# Design review: a nanobody against a Clostridium kluyveri transcriptional regulator

This site on a predicted transcriptional regulator from Clostridium kluyveri posed a problem of mixed chemistry. An exposed strand offered backbone hydrogen bonds, while the helices beside it presented hydrophobic side chains close to charged ones.

Target sequence: MNGLNLKIERIKKGLSQKQLASMLGVTNQTISDYERCKISPSLSNMEKICKILNINPRKLFFNNDEKEGDKVLEIIIPEDNKKLDRQIKALEYAIQHNTNEKDKCIHKKAYDRLVEERKNRLAKEDSDND

Starting nanobody (VHH): QVQLVESGGGLVQAEGSLRLSCLVSGDNPSIDDAGWYRQAPGKQREFVARIINEVIKEYADSVRGRFTISKDNSKKTLYLQMGSLQPEDTAVYYCRLDPKPDYWGQGTQVTVSS

In silico complex, binder last:
Amino acid sequence: MNGLNLKIERIKKGLSQKQLASMLGVTNQTISDYERCKISPSLSNMEKICKILNINPRKLFFNNDEKEGDKVLEIIIPEDNKKLDRQIKALEYAIQHNTNEKDKCIHKKAYDRLVEERKNRLAKEDSDND
Amino acid sequence: QVQLVESGGGLVQAEGSLRLSCLVSGDNPSIDDAGWYRQAPGKQREFVARIINEVIKEYADSVRGRFTISKDNSKKTLYLQMGSLQPEDTAVYYCRLDPKPDYWGQGTQVTVSS
């Protein structure tokens, strides 16, 4: 998990959100939003974060095999378009109504992955009709 | 009222495989957020795997690539496919339904001999 792992590694270095924000040239709220998975850092800012924290990017930026502490996340993409659309709506609802910040980040990551896949399927369908 | 019944445990040699089942019964139970935990003798119960909304799976790093969680909503059954078993996987395995953290099954013993 990206945002929670960022928080853990920041705290391990003894840095406040304000201190890390100053080193990056961003606001304290921006660091808070990264850690809460509300926004994602640019590639440049991710590289700076890893350099500041002196960590392997694997701790922050692993996609399908990411660890969150001692856990590994796997996201399953349905092959059927109707099932895919239903799961996207279910994830959207869970993100809006979830009170657990850890689960919110997991649901958001799954949502973004499924939406990108649905978009790619629509683009392929339009290309095949040409 | 919801009941959880684990099955499929047993004695197996190292590098072997087992498939655990958790049958969920009772008043319209949901297995949309469900998981497996295990407890070895003299240790605290620890997380093994969790499935959420059929599209999200989490695994303890220690079982990554060896264990697979799945479910069948029509049978109201949660599964754990365990492969490449090692002696350190020896434990009582429990299924759990979220959001009822106080509801656990009786557990099923898995013993892996060297």

Every structure and every verdict on binding here was computed, not measured. Numbering is sequential along each chain and follows no antibody scheme. Residues belong to the binder unless marked as the target's.

In the starting model, CDR2 ran along the strand, with Val55, Lys57 and Tyr59 making backbone hydrogen bonds to target Ile76, Glu74 and Val72, respectively. Ile56 rested against target Ile106, His107 and Ala110, and Arg50 formed a salt bridge with target Asp103.

## Round 1: Arg50 to Gln

Changing Arg50 to Gln in CDR2 was predicted to destabilize the complex. Neutral glutamine cannot replace the salt bridge to target Asp103, which may explain why the variant had no reliable binding mode. Arg50 stayed.

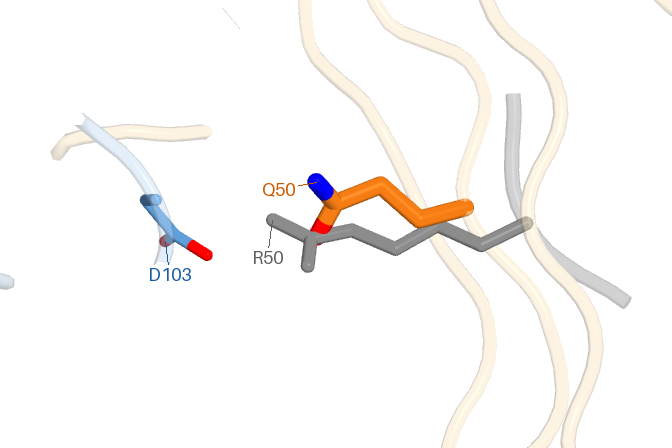
Arg50 to Gln beside target Asp103, with the old side chain gray, the new one orange and the target blue. In every panel, a dashed line is a polar contact in that particular model; a bond that most other predictions lack is treated as absent in the text.

## Round 2: Arg50 to Glu and Tyr59 to Leu

Arg50 to Glu with Tyr59 to Leu underperformed the starting design in silico and was dropped. The binder could not be placed with confidence. Glutamate would probably repel target Asp103, but its effect could not be separated from that of removing the ring beside the strand.

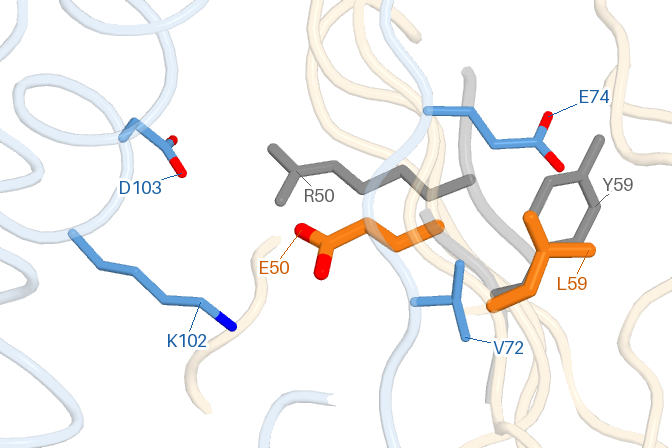
Arg50 to Glu and Tyr59 to Leu, with target Val72, Glu74, Lys102 and Asp103.

## Round 3: Lys57 to Ser

Lys57 to Ser was expected to leave affinity about the same and was not adopted. Serine kept the backbone bond to target Glu74 but no longer reached target Ile76. Elsewhere, Ile52 met target Ile106 and Arg50 neared the like charge of target Lys102, so gains and losses may have cancelled.

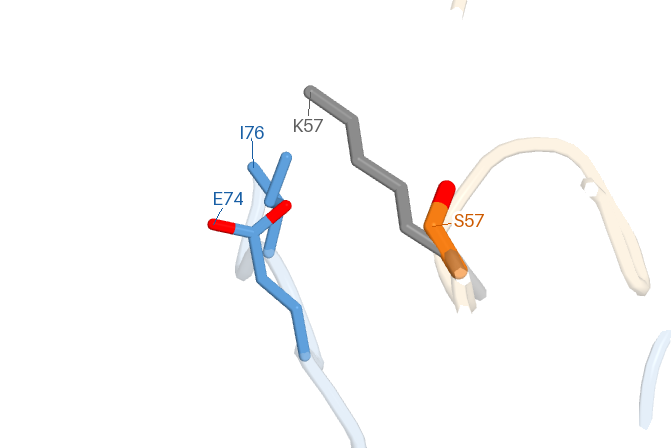
Lys57 to Ser, with target Glu74 and Ile76.

## Round 4: Arg50 to Lys

Arg50 to Lys was expected to reduce affinity, so arginine remained. The charge was preserved, yet no dependable pose emerged. Pairing with target Asp103 may require the reach and hydrogen-bond geometry of arginine's guanidinium group.

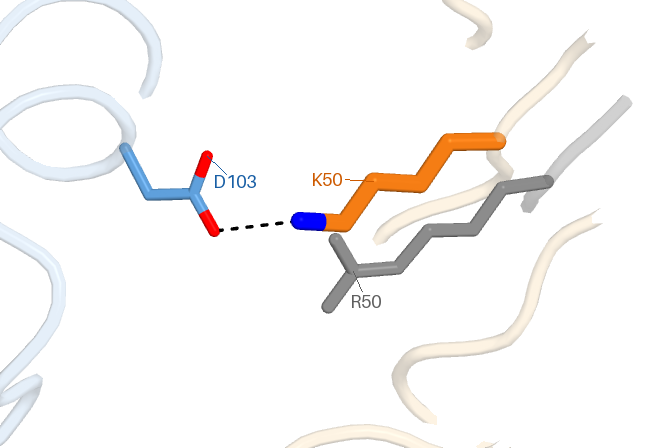
Arg50 to Lys beside target Asp103.

## Round 5: Glu58 to Val

Glu58 to Val, in CDR2, made little difference in silico and was set aside. Valine removed a negative charge near target Glu68, but lay against target Lys71 instead of target Leu73. The lost hydrophobic contact may have offset the relief from repulsion.

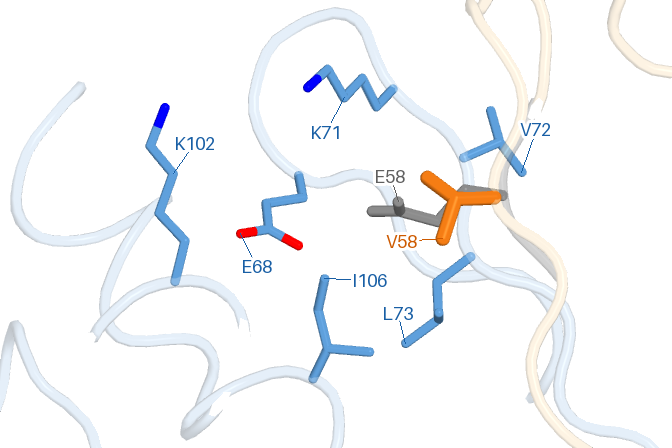
Glu58 to Val, with nearby target residues including Glu68, Lys71 and Leu73.

## Round 6: Lys57 to His

Lys57 to His was predicted to stabilize the complex and gave the best design so far. Histidine retained the backbone bond to target Glu74 and the contact with target Ile76, and added a hydrogen bond to that same glutamate. Its ring seemed to combine packing and polar bonding as neither lysine nor serine had. Nearby, Glu54 met target Gln87, Val55 settled against target Ile76, and Glu58 formed a salt bridge with target Lys71.

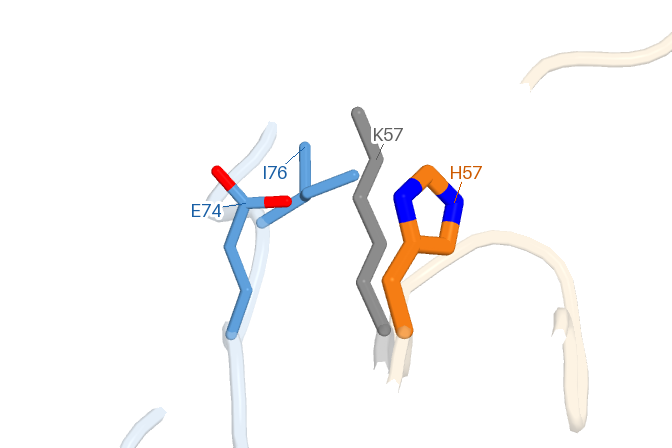
Lys57 to His, with target Glu74 and Ile76.

## Round 7: Ile52 to Leu and Glu58 to Leu

Together, Ile52 to Leu and Glu58 to Leu in CDR2 were expected to enhance affinity, and both were carried forward. Ile52 had touched target Ile106, whereas Leu52 also reached target Asp103 and His107. Leu58 gave up the salt bridge to target Lys71, shed the repulsion from target Glu68, and spanned target Leu73 and Ile106.

In the framework, Asp61 lost its backbone bond to target Asp70, and Arg64 approached the like charge of target Lys67. Better nonpolar coverage plausibly outweighed these costs, though neither leucine was tested alone.

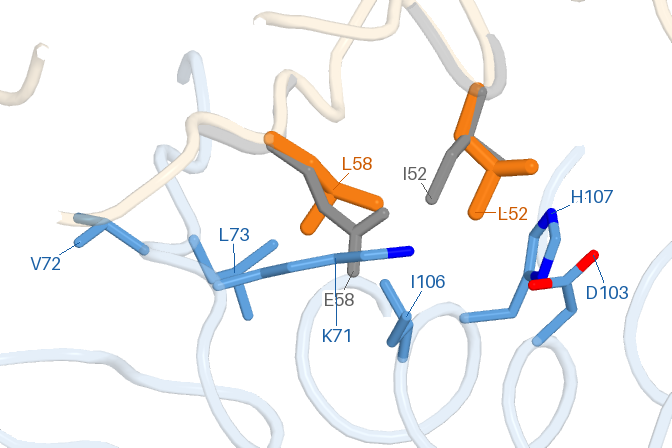
Ile52 to Leu and Glu58 to Leu, with target Lys71, Val72, Leu73, Asp103, Ile106 and His107.

## Round 8: Pro29 to Val

Pro29 to Val in CDR1 was expected neither to help nor to hurt, and proline stayed. Neither residue made lasting contact with the target. Val55 lost a contact with target Leu114 at no evident cost.

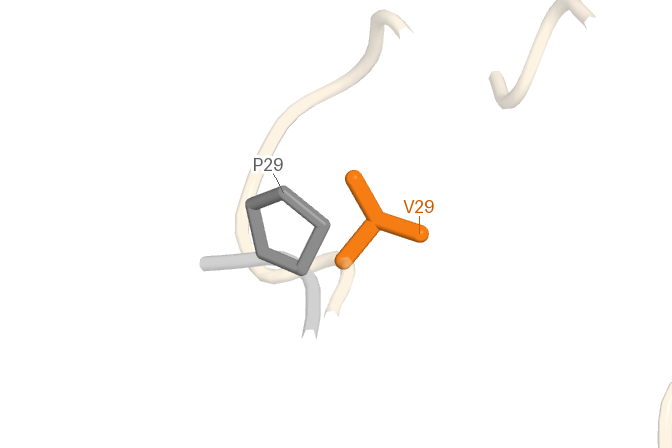
Pro29 to Val, with no target residue near enough to draw.

## Round 9: Leu52 to Lys and Val55 to His

Leu52 to Lys with Val55 to His was predicted to destabilize the complex severely, and both were discarded. Leu52 had lain against a target helix, and Val55 among target Ile76, Pro78, Gln87, Leu91 and Leu114. A charge and a larger polar ring probably suited these largely nonpolar surroundings poorly, but there was no trustworthy pose to confirm it.

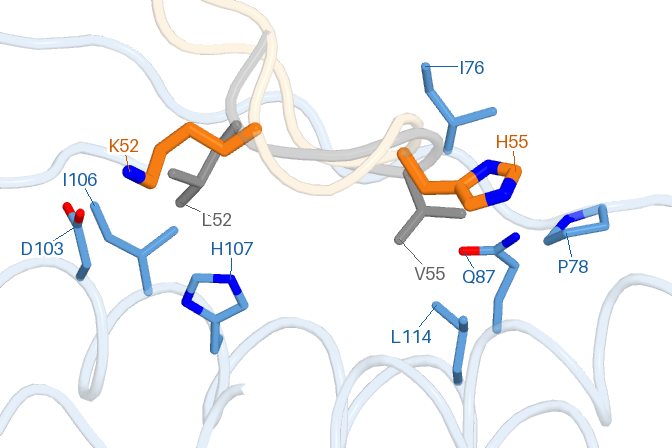
Leu52 to Lys and Val55 to His laid onto the earlier design's pose, near target residues including Ile76, Pro78, Ile106 and His107.

## Round 10: Asn53 to Phe and Tyr59 to Lys

Asn53 to Phe and Tyr59 to Lys, both in CDR2, together underperformed the best design so far in silico and were not kept. Asn53 had only grazed target Leu91 and His107, while phenylalanine pressed against both and against target Ala90 and Ala94. Lys59 kept its backbone bond and replaced ring packing on target Glu74 with a salt bridge. Leu52, however, lost its contacts with target Asp103, Ile106 and His107. New contacts thus did not guarantee a better prediction, and the responsible change remained unclear.

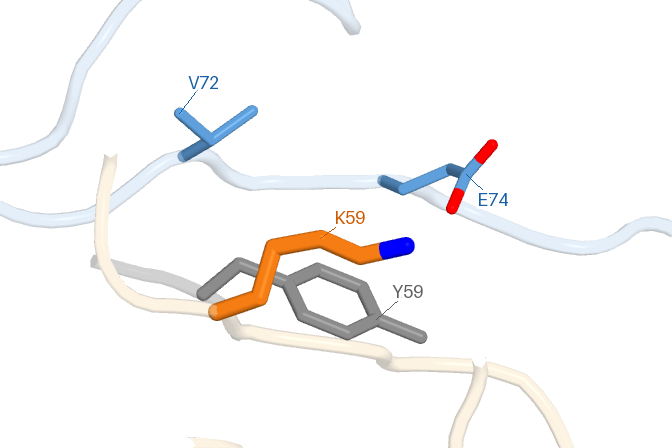
Tyr59 to Lys, with target Val72 and Glu74.

## Round 11: Leu58 to Phe and Tyr59 to Phe

With Leu58 to Phe and Tyr59 to Phe, predicted affinity was essentially unchanged, and neither was adopted. Phe58 still touched target Leu73 and Ile106, and Phe59 still engaged target Val72 and Glu74, suggesting that the tyrosine hydroxyl was dispensable here. Leu52 again lost its helix contacts, which made that loss a doubtful explanation for round 10.

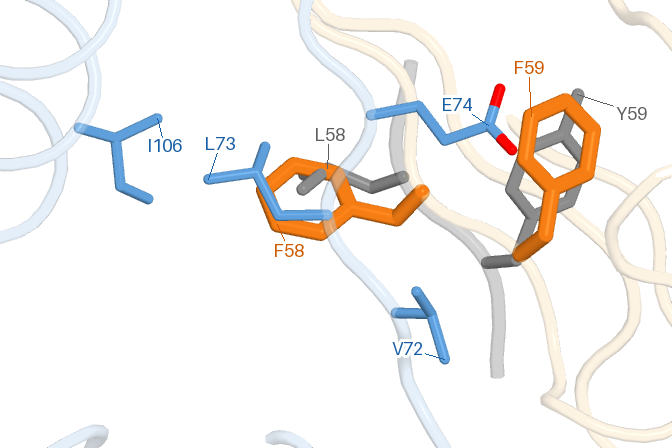
Leu58 to Phe and Tyr59 to Phe, with target Val72, Leu73, Glu74 and Ile106.

## Round 12: Ile56 to Val and Tyr59 to Ala

Ile56 to Val combined with Tyr59 to Ala was expected to hurt and was rejected. Valine only brushed target Ile106, His107 and Ala110, where isoleucine had fitted closely. Alanine held the backbone bond to target Val72 but lost the packing on target Glu74. Leu52 also left the helix, while Asp61 regained its bond to target Asp70. The smaller side chains probably left the interface underfilled.

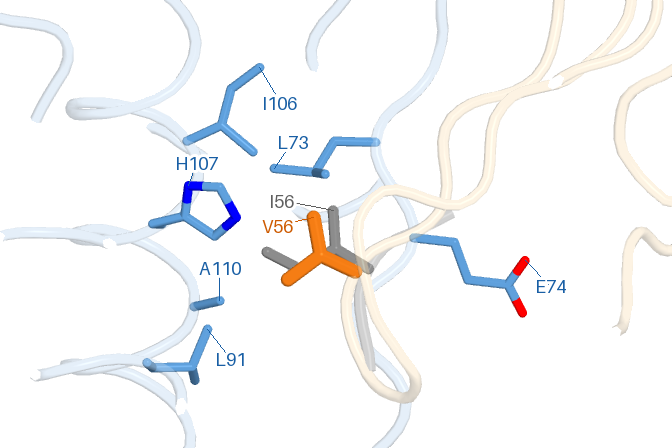
Ile56 to Val, with target Leu73, Glu74, Leu91, Ile106, His107 and Ala110.

## Round 13: Asp32 to Asn

Asp32 to Asn in CDR1 roughly matched the best design so far in silico and was not retained. Neither side chain engaged the target steadily. Arg64 was no longer close to target Lys67, without apparent benefit.

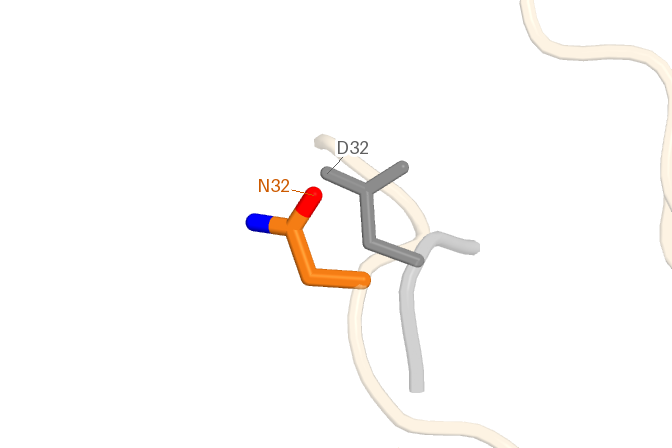
Asp32 to Asn, with no target residue within drawing distance.

## Round 14: Leu58 to Lys and Tyr59 to Trp

Leu58 to Lys plus Tyr59 to Trp was expected to reduce affinity sharply, so neither went forward. The modelled placement was too uncertain to interpret. Lysine may have brought charge against target Leu73 and Ile106, or tryptophan may have crowded the strand near target Val72 and Glu74.

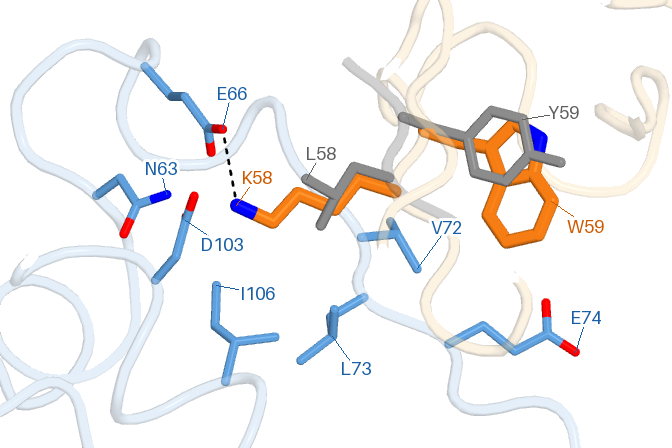
Leu58 to Lys and Tyr59 to Trp, with target residues including Val72, Leu73, Glu74 and Ile106.

## Round 15: Asn53 to Gly

Asn53 to Gly outperformed the best design so far in silico and was kept. Glycine gave up the faint contact with target Leu91 and His107, and Leu52 lost touch with target Asp103 and Ile106, so the contacts did not explain the gain. Glycine's backbone freedom may have eased strain in the CDR2 loop.

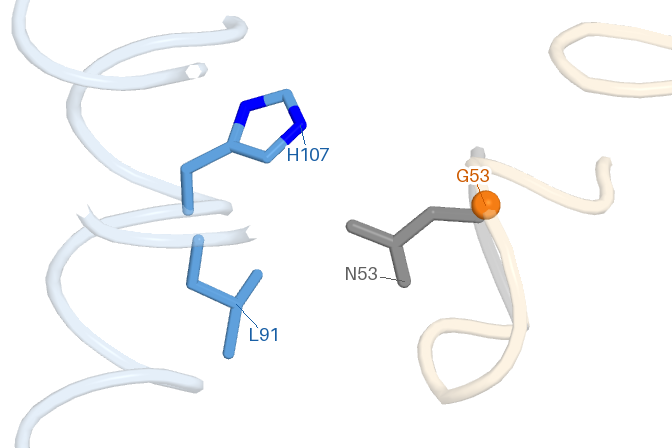
Asn53 to Gly, with target Leu91 and His107.

## Round 16: Leu58 to Phe

Leu58 to Phe alone was predicted to destabilize the complex, and leucine stayed. In this background leucine touched only target Leu73. The ring also reached target Lys71 and Ile106, but His57 lost its added hydrogen bond to target Glu74. The extra bulk may have disturbed its neighbor, although the neutral round 11, with Asn53 and Phe59 present, suggested that the cost depended on context.

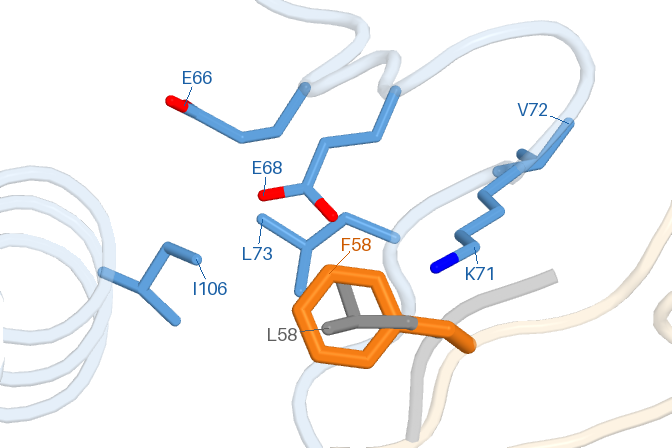
Leu58 to Phe, with target residues including Lys71, Leu73 and Ile106.

## The resulting design

The best design overall came from round 15 and carried Ile52 to Leu, Asn53 to Gly, Lys57 to His and Glu58 to Leu. It far outperformed the start in silico, although its interface was predicted with only moderate confidence.

Final sequence: QVQLVESGGGLVQAEGSLRLSCLVSGDNPSIDDAGWYRQAPGKQREFVARILGEVIHLYADSVRGRFTISKDNSKKTLYLQMGSLQPEDTAVYYCRLDPKPDYWGQGTQVTVSS

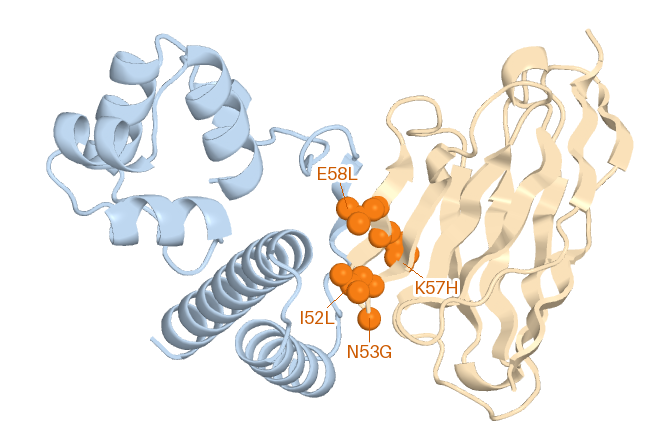
The whole final complex, with the target pale blue, the binder pale orange and the changed side chains as orange spheres.

## What this target wants

The predictions favored a CDR2 that paired its backbone with the target strand at positions 55, 57 and 59, with Arg50 bridging to target Asp103. They favored aliphatic side chains at 52, 55, 56 and 58, though much of that evidence came from paired changes. Histidine suited position 57 by hydrogen bonding to target Glu74, glycine suited 53, and tyrosine or possibly phenylalanine suited 59.

The predictions argued against replacing Arg50, even with lysine, and against phenylalanine at 58 in the final background. They also disfavored combinations that put lysine at 52 or 58, put histidine at 55, or shrank 56 and 59. The CDR1 changes at 29 and 32, which had no steady contact with the target, offered no predicted gain.